# An antibody against the small subunit of acetolactate synthase 2

This site on the acetolactate synthase 2 small subunit poses a problem of mixed chemistry. Across its strands and a neighbouring helix, charged side chains lie among hydrophobic ones and exposed backbone. A binder has to cover nonpolar surface while finding partners for the polar groups it shields from water.

Target sequence: MKTKQYNFMIKAYYRLGVLERMLRVIRHRGGYIHQMQMAESGAETLELSLTLSTERPPELLQAQLNKLVDVITTEIAPK

Starting antibody Fv: VH: EVQLVESGPGLVKPSETLSLTCTVSRFSIRYQALTWIRQPPGKGLEWIGGINSNGNIYYSSWAKSRVTISVDTSKNQFSLKLSSVTAADTAVYYCARISFFVFLSSDPLDLWGQGTLVTVSS VL: DIQMTQSPSSLSASVGDRVTITCQSIKSSERVFLGWYQQKPGKAPKLLIYEASNLQSGVPSRFSGSGSGTDFTLTISSLQPEDFATYYCAGIIYKRLLVTFGQGTKVEIK

Structure prediction before any mutation:
Amino acid sequence: MKTKQYNFMIKAYYRLGVLERMLRVIRHRGGYIHQMQMAESGAETLELSLTLSTERPPELLQAQLNKLVDVITTEIAPK
Amino acid sequence: EVQLVESGPGLVKPSETLSLTCTVSRFSIRYQALTWIRQPPGKGLEWIGGINSNGNIYYSSWAKSRVTISVDTSKNQFSLKLSSVTAADTAVYYCARISFFVFLSSDPLDLWGQGTLVTVSS
Amino acid sequence: DIQMTQSPSSLSASVGDRVTITCQSIKSSERVFLGWYQQKPGKAPKLLIYEASNLQSGVPSRFSGSGSGTDFTLTISSLQPEDFATYYCAGIIYKRLLVTFGQGTKVEIK
Repeated sequence: MKTKQYNFMIKAYYRLGVLERMLRVIRHRGGYIHQMQMAESGAETLELSLTLSTERPPELLQAQLNKLVDVITTEIAPK
Repeated sequence: EVQLVESGPGLVKPSETLSLTCTVSRFSIRYQALTWIRQPPGKGLEWIGGINSNGNIYYSSWAKSRVTISVDTSKNQFSLKLSSVTAADTAVYYCARISFFVFLSSDPLDLWGQGTLVTVSS
Repeated sequence: DIQMTQSPSSLSASVGDRVTITCQSIKSSERVFLGWYQQKPGKAPKLLIYEASNLQSGVPSRFSGSGSGTDFTLTISSLQPEDFATYYCAGIIYKRLLVTFGQGTKVEIK
């Protein structure tokens, strides 16, 4: 059975531990990461791009990521 | 090319409701941040409100009492209703997509429709 | 809502002049990110500068932005004929998608 893949884009304030907290949410919510890129946006924010698979609706993972205090927004591109 | 196109009546009578629709091509609005902005003739830009990528709707303080923003994801449409209009609501109305991603996205940061003039006149 | 004060409201300048436009953000408990837009008559605004100092792709390098916190500046180092337009700052609180525009600065040919 083939699990559907999604492209997630996350913008967050760049504070210590924010990357680890985002990755922990993805792991706990059943996301499997196939590819990840990070880019720092000046001294204040970061962008995270992930290709991940999940058997659950991606909106649920998006909602959990958006609850993190340092996450500004999470966008999903289909396929 | 990604396009945002505003549509609706160009003339609205005072006290009626102004209704506009933004039709979006080439990407799904389901996960996008979209906003409405207006510009009275000869005047500056005024933010009305918008929807963020997880579906929450936000309004400017002046808009809260008169404006309803909605989406229809099946038609890929983003809509504005402004009630109880007066001549002061005469403006060019724009829909726009705001992207927050600069370094890891190939999409433009900022996309605007061409705008549509709405005149409030009896 | 964010309050944005932009100055001057208009200016006259010659081709080749250095032009400076300022924008002040007043009172916010949340981080305000600042953009600069150019608008020509009959056209939608065009983004020049995002997050105070970053040049949007395709925008000429004579445009620059500076500032942080509450005080921000757009500079055109050598004004060109195509730069006669109205310029707006926009304060953005990303998490709530809250946007406020300054009142605009019309740059006219002398």

All structures here are models, and every effect on binding comes from calculation, not experiment. Numbering runs sequentially along each chain. Each trial makes one or more swaps in the template, the best design so far.

## The heavy-chain and light-chain loops around the strands

Trial 1 combines heavy-chain L104N + light-chain Y94W, and predicted binding is essentially unchanged. In CDR-H3, Leu104 rests on target Met9, Gln37 and Ser49, whereas the polar asparagine finds no lasting partner. In CDR-L3, tryptophan covers target Ile72 as tyrosine does. Neither swap is kept.

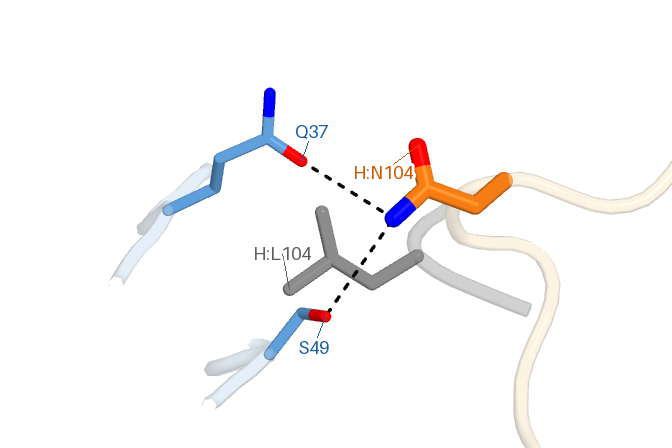
Heavy-chain L104N is overlaid near target Gln37 and Ser49, with the old side chain gray, the new one orange and target residues blue. Here and below, any dashes link polar atoms that lie close in one sampled model; the text follows the consensus of the predictions, so the two can differ.

In trial 2, heavy-chain N54L + F100P + light-chain R31K ranks better and becomes the template. In CDR-H2, Asn54 only grazes the target helix, while leucine lies against its Gln62, Ala63 and Asn66. Pro100 preserves a backbone hydrogen bond to target Lys11. In CDR-L1, Lys31 keeps arginine's contact with target Tyr13, adds a backbone hydrogen bond to it and reaches Ile72. Fuller packing may explain the gain, but no single swap can claim it.

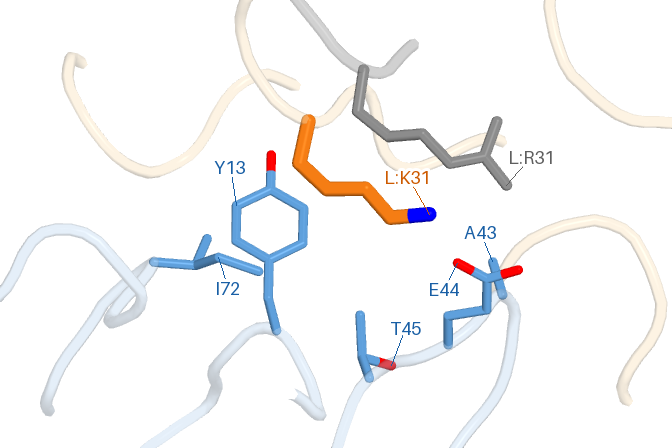
Light-chain R31K is shown with target Tyr13, Thr45 and Ile72.

Trial 3, heavy-chain S99L + L104I + light-chain K95W, is predicted to be severely damaging. In the template, Ser99 and Leu104 hardly meet the target, while Lys95 hydrogen-bonds to the backbone of target Asn66 and Val71. Losing those bonds could matter, but the variant cannot be placed reliably, so the cause stays open.

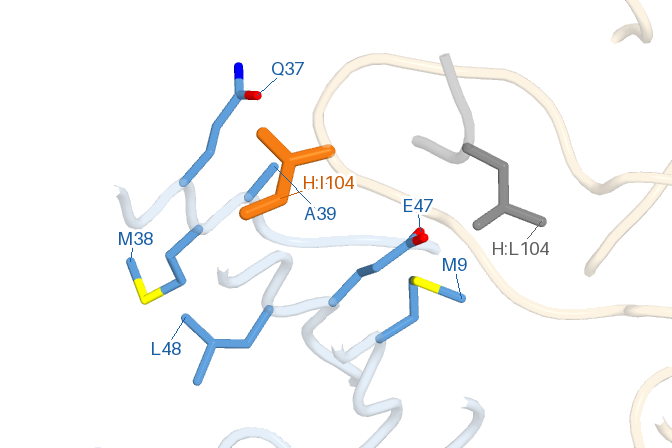
Heavy-chain L104I is laid onto the earlier pose beside target Met9, Gln37 and Glu47.

## CDR-H1 and CDR-L1

Heavy-chain Y31D, in trial 4, reduces predicted binding. Tyr31 lies against target Glu59 and Ile76 and hydrogen-bonds to the glutamate. Aspartate removes the ring and could bring two negative charges together. The variant's pose is uncertain, however, and any such cost may be specific to this template.

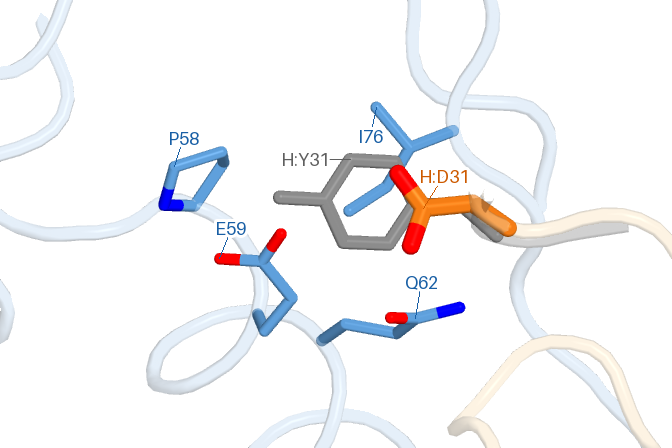
Heavy-chain Y31D appears with target Glu59 and Ile76.

Trial 5, light-chain F33P, underperforms in silico. Phe33 covers target Lys11 and Ile72, whereas proline merely brushes Tyr13. Nearby, light-chain Lys31 leaves target Ile72 and approaches the like-charged Arg15. Proline probably lacks the reach for this patch and may also distort the loop.

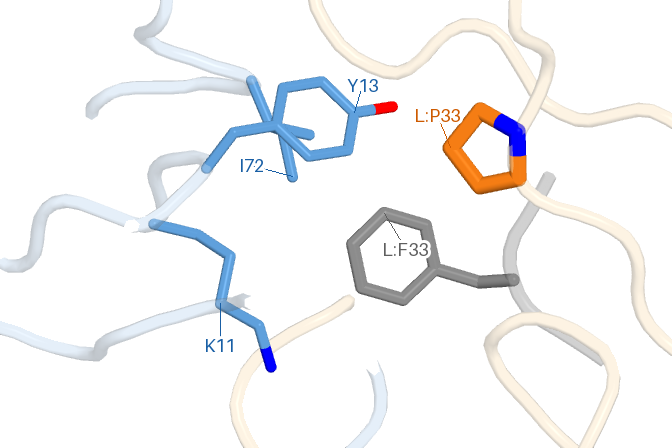
Light-chain F33P is drawn with target Lys11, Tyr13 and Ile72.

## CDR-H3 and the adjoining light chain

With heavy-chain V102P + F103K in trial 6, predicted binding is improved, and both swaps enter the template. Val102 makes a backbone hydrogen bond to target Glu47. Proline, which has no amide hydrogen, packs against that glutamate instead, and heavy-chain Leu104 gains a backbone bond to it. Lys103 retains phenylalanine's backbone bond to Glu47 and shifts its packing from target Ala39 to Ser41 and Glu47. A stiffer loop with a positive charge beside an acid plausibly helps, though the swaps are not tested apart.

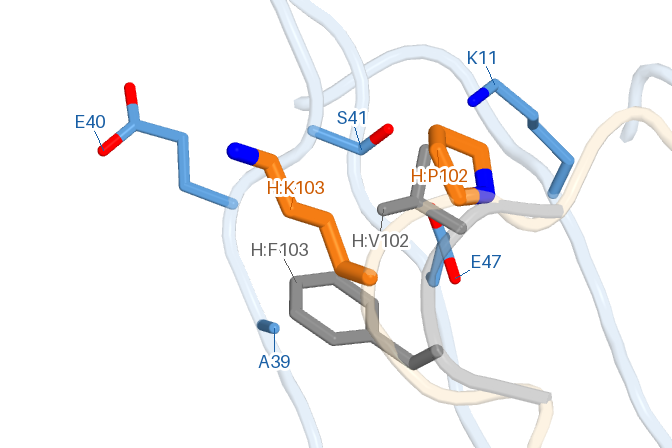
Heavy-chain V102P + F103K is overlaid beside target Ala39, Ser41 and Glu47.

Light-chain F33I is predicted to be tolerated in trial 7, but is not adopted. The ring now touches target Lys11, Thr45 and Ile72. Isoleucine keeps only Ile72, which light-chain Tyr94 also picks up. Taken with the proline result, this suggests that hydrophobic reach matters more than aromaticity.

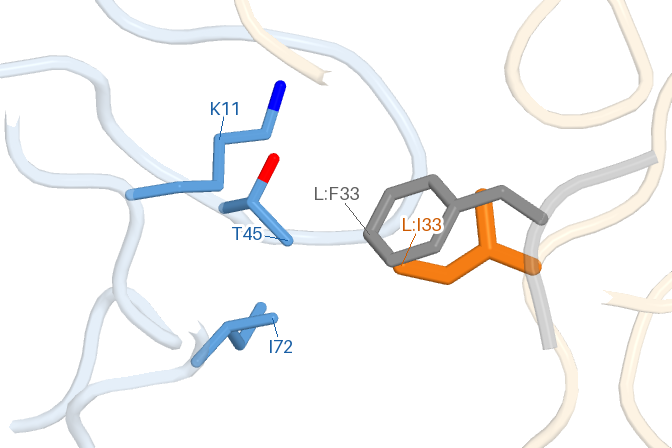
Light-chain F33I is shown with target Lys11, Thr45 and Ile72.

For trial 8, heavy-chain R97L, the predicted effect is strongly negative. Arg97 forms a salt bridge with target Glu75, while the shorter, neutral leucine holds no stable contact. Heavy-chain Ser53 also loses a hydrogen bond to target Gln62. This lone swap points to the charge pair as an anchor.

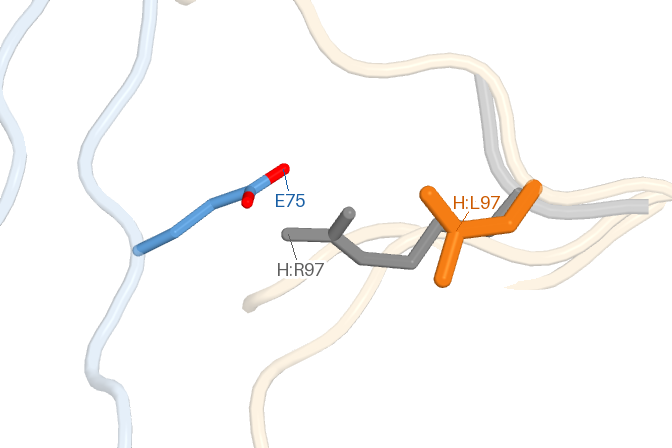
Heavy-chain R97L appears beside target Glu75.

## Heavy-chain contacts with the helix and terminal strand

Trial 9, heavy-chain Y31F + Q32R, outperforms the template in silico and replaces it. Phenylalanine keeps tyrosine's packing against target Glu59 and Ile76. Arg32 gives up glutamine's hydrogen bond to the Ile76 backbone and lies along target Glu75, which heavy-chain Pro100 now touches too. Extra positive charge near that acid may contribute, but the credit belongs to the pair.

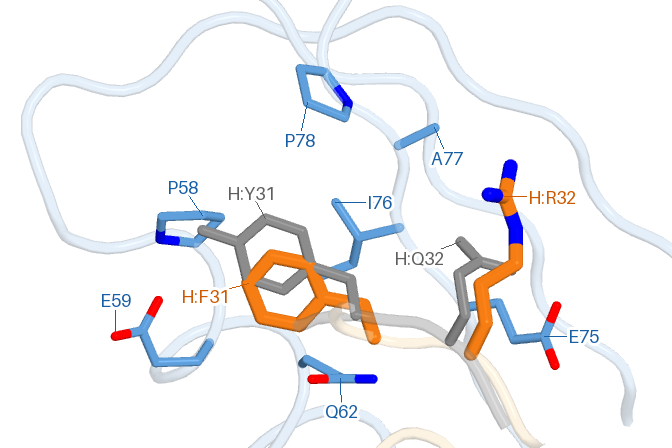
Heavy-chain Y31F + Q32R is drawn with target Glu59, Glu75 and Ile76.

In trial 10, heavy-chain F31D leaves predicted binding about level, so the template stays. Packing against target Glu59 and Ile76 disappears, and aspartate sits near Glu59's like charge. Meanwhile, heavy-chain Arg32 moves from Glu75 to bond with the Ile76 backbone, perhaps compensating. Given trial 4, the cost of aspartate here seems to depend on the surrounding design.

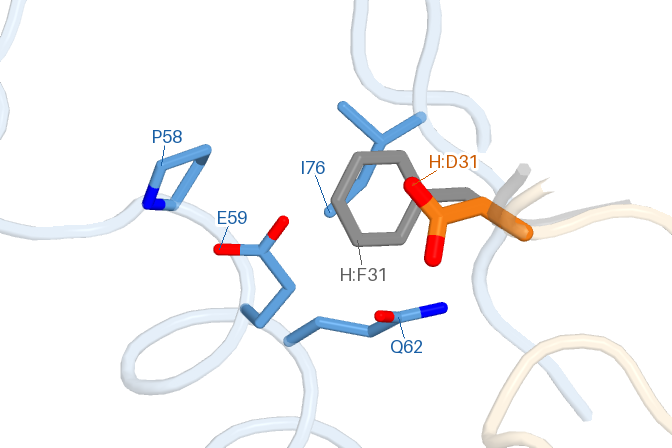
Heavy-chain F31D is shown with target Glu59 and Ile76.

Heavy-chain S53Q ranks worse in trial 11. Serine hydrogen-bonds to the backbone of target Thr74. Glutamine exchanges this for bonds to Thr73 and Glu75 and packs more widely, while heavy-chain Pro100 loses Glu75. A small side chain bonded directly to the strand may fit better than a flexible one with more contacts.

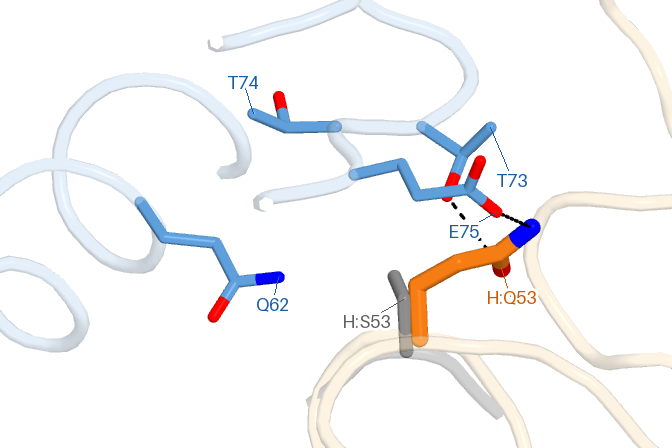
Heavy-chain S53Q appears with target Gln62, Thr73, Thr74 and Glu75.

Trial 12, heavy-chain R30Y, has a roughly neutral predicted effect and is not carried forward. The salt bridge to target Glu59 gives way to glancing contact with Glu59 and Ile76. Heavy-chain Arg32 gains a salt bridge to target Glu75, which may offset the loss.

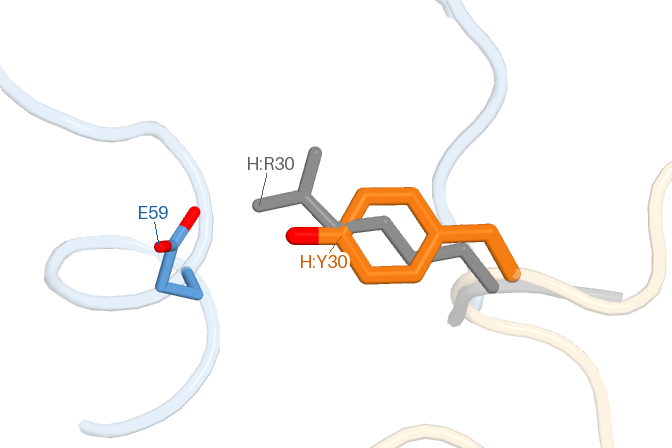
Heavy-chain R30Y is drawn beside target Glu59.

With heavy-chain F31L + P100T in trial 13, predicted binding is sharply reduced. Leucine still covers target Glu59 and Ile76. Threonine keeps the backbone bond to target Lys11 but loses proline's packing against Thr73 and Glu75, and hydrogen bonds to target Gln62 and Ser41 vanish elsewhere. Suspicion falls on removing proline, though that swap is not isolated.

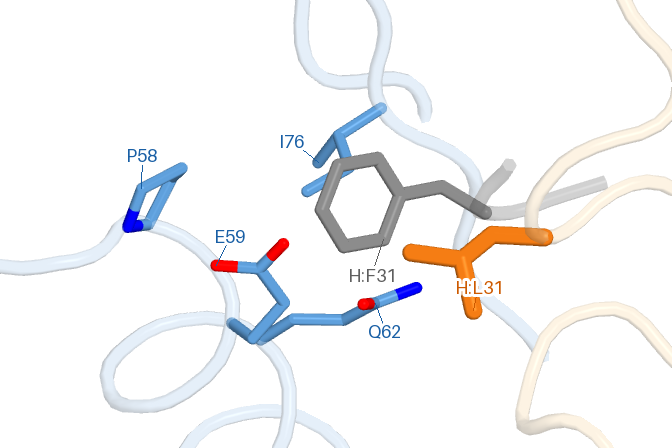
Heavy-chain F31L is shown with target Glu59, Gln62 and Ile76.

Trial 14, heavy-chain R32W, ranks far worse. Arginine lies along target Glu75, whereas tryptophan settles on nothing. Hydrogen bonds from heavy-chain Ser53 to target Gln62 and from light-chain Lys95 to target Val71 also disappear. The bulky, uncharged ring may disturb how the whole antibody sits.

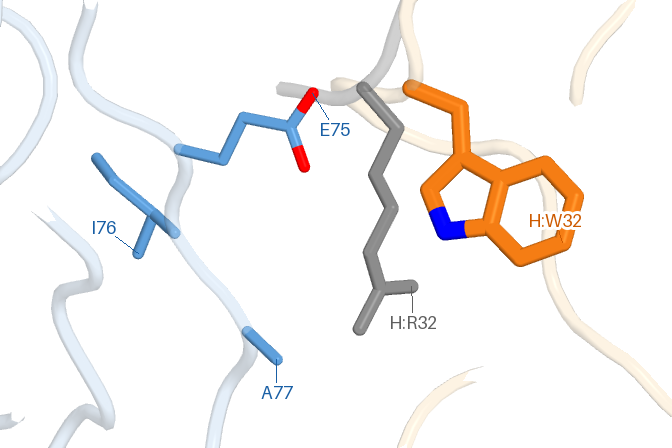
Heavy-chain R32W appears with target Glu75, Ile76 and Ala77.

## CDR-H3 and its neighbours across the sheet

In trial 15, heavy-chain F31V + L104F is predicted to be tolerated, without displacing the template. Valine keeps target Ile76 but loses Glu59. Phe104 preserves leucine's backbone bond to target Glu47 and its packing across the strands, except at Leu48. Both positions appear to accept another hydrophobic shape.

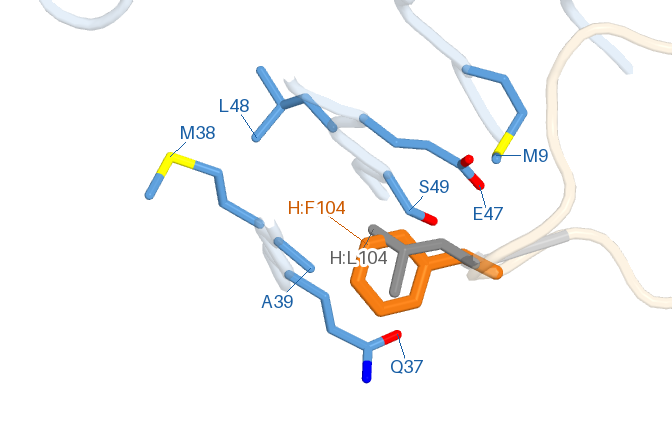
Heavy-chain L104F is drawn with target Gln37, Met38, Ala39, Glu47 and Ser49.

Heavy-chain L54N + F101W + L104R underperforms in silico in trial 16. Asn54 trades packing against target Gln62 and Asn66 for a hydrogen bond to Asn66. Trp101 keeps phenylalanine's contacts and adds target Thr73. Arg104 touches only target Met9, abandoning leucine's broad footprint, and both it and heavy-chain Lys103 lose their backbone bonds to Glu47. That disruption is a plausible cause, although the three effects cannot be separated.

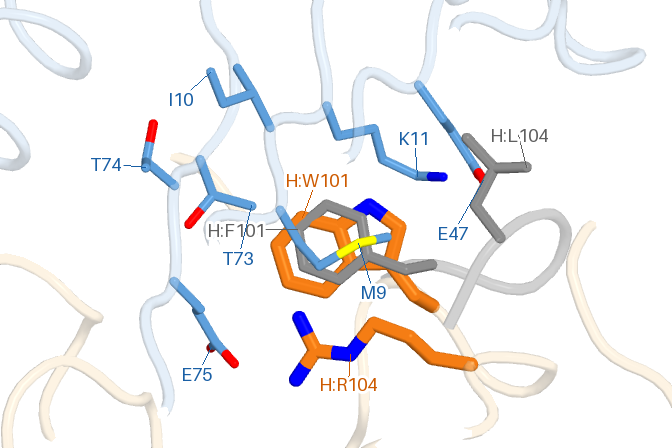
Heavy-chain F101W + L104R is shown with target Met9, Lys11, Glu47 and Thr73.

Trial 17, heavy-chain S99N, is predicted to be advantageous and is kept. Neither side chain holds a lasting target contact, so direct interactions do not explain the gain. Elsewhere, heavy-chain Lys103 reaches target Ala39, light-chain Tyr94 meets target Lys11, and heavy-chain Arg32 shifts from target Glu75 to the Ile76 backbone. Asparagine may act through loop shape.

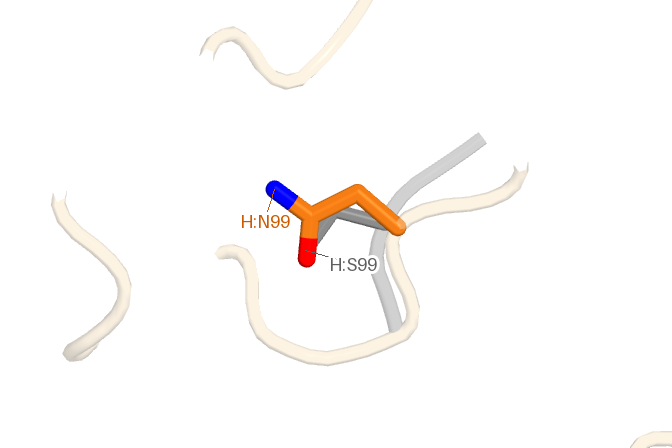
Heavy-chain S99N appears with no target residue near enough to draw.

## The whole interface

The best design is that of trial 17, which ranks far better than the start and has a confidently modelled interface. It carries heavy-chain Y31F + Q32R + N54L + S99N + F100P + V102P + F103K and light-chain R31K.

Final sequence: VH: EVQLVESGPGLVKPSETLSLTCTVSRFSIRFRALTWIRQPPGKGLEWIGGINSLGNIYYSSWAKSRVTISVDTSKNQFSLKLSSVTAADTAVYYCARINPFPKLSSDPLDLWGQGTLVTVSS VL: DIQMTQSPSSLSASVGDRVTITCQSIKSSEKVFLGWYQQKPGKAPKLLIYEASNLQSGVPSRFSGSGSGTDFTLTISSLQPEDFATYYCAGIIYKRLLVTFGQGTKVEIK

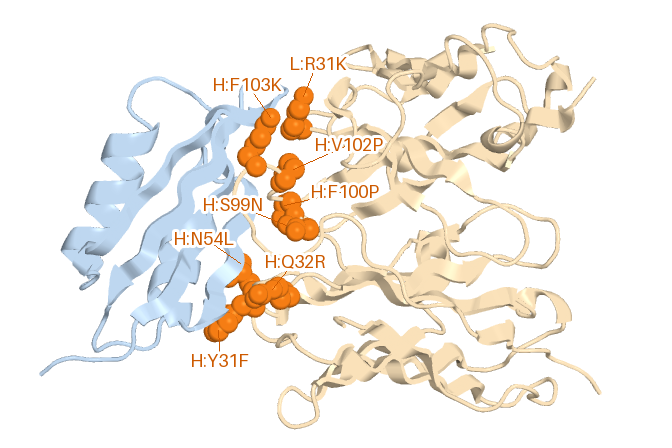
The final complex shows the target in pale blue, the binder in pale orange and side chains that differ from the start as orange spheres.

The predictions favor positive charge around target Glu75, most clearly from heavy-chain Arg97 and probably from Arg32. Across the sheet, they favor a CDR-H3 whose backbone bonds to target Lys11 and Glu47, with prolines at 100 and 102, an aromatic at 101, lysine at 103 and a hydrophobic residue at 104. These preferences rest on combined swaps, whereas asparagine at 99 helps on its own.

Elsewhere, the models favor a small hydrogen-bonding residue at heavy-chain 53, probably leucine at 54, and a hydrophobic residue at light-chain 33 that reaches target Ile72. Light-chain Glu51 pairs with target Lys11 and light-chain Lys95 bonds to target backbone, though neither is tested alone. Heavy-chain 30 and 31 look more permissive, at least alongside Arg32.

The predictions argue against removing the heavy-chain Arg97 salt bridge, placing tryptophan at heavy-chain 32 or glutamine at 53, putting proline at light-chain 33, and pulling the CDR-H3 backbone away from target Glu47.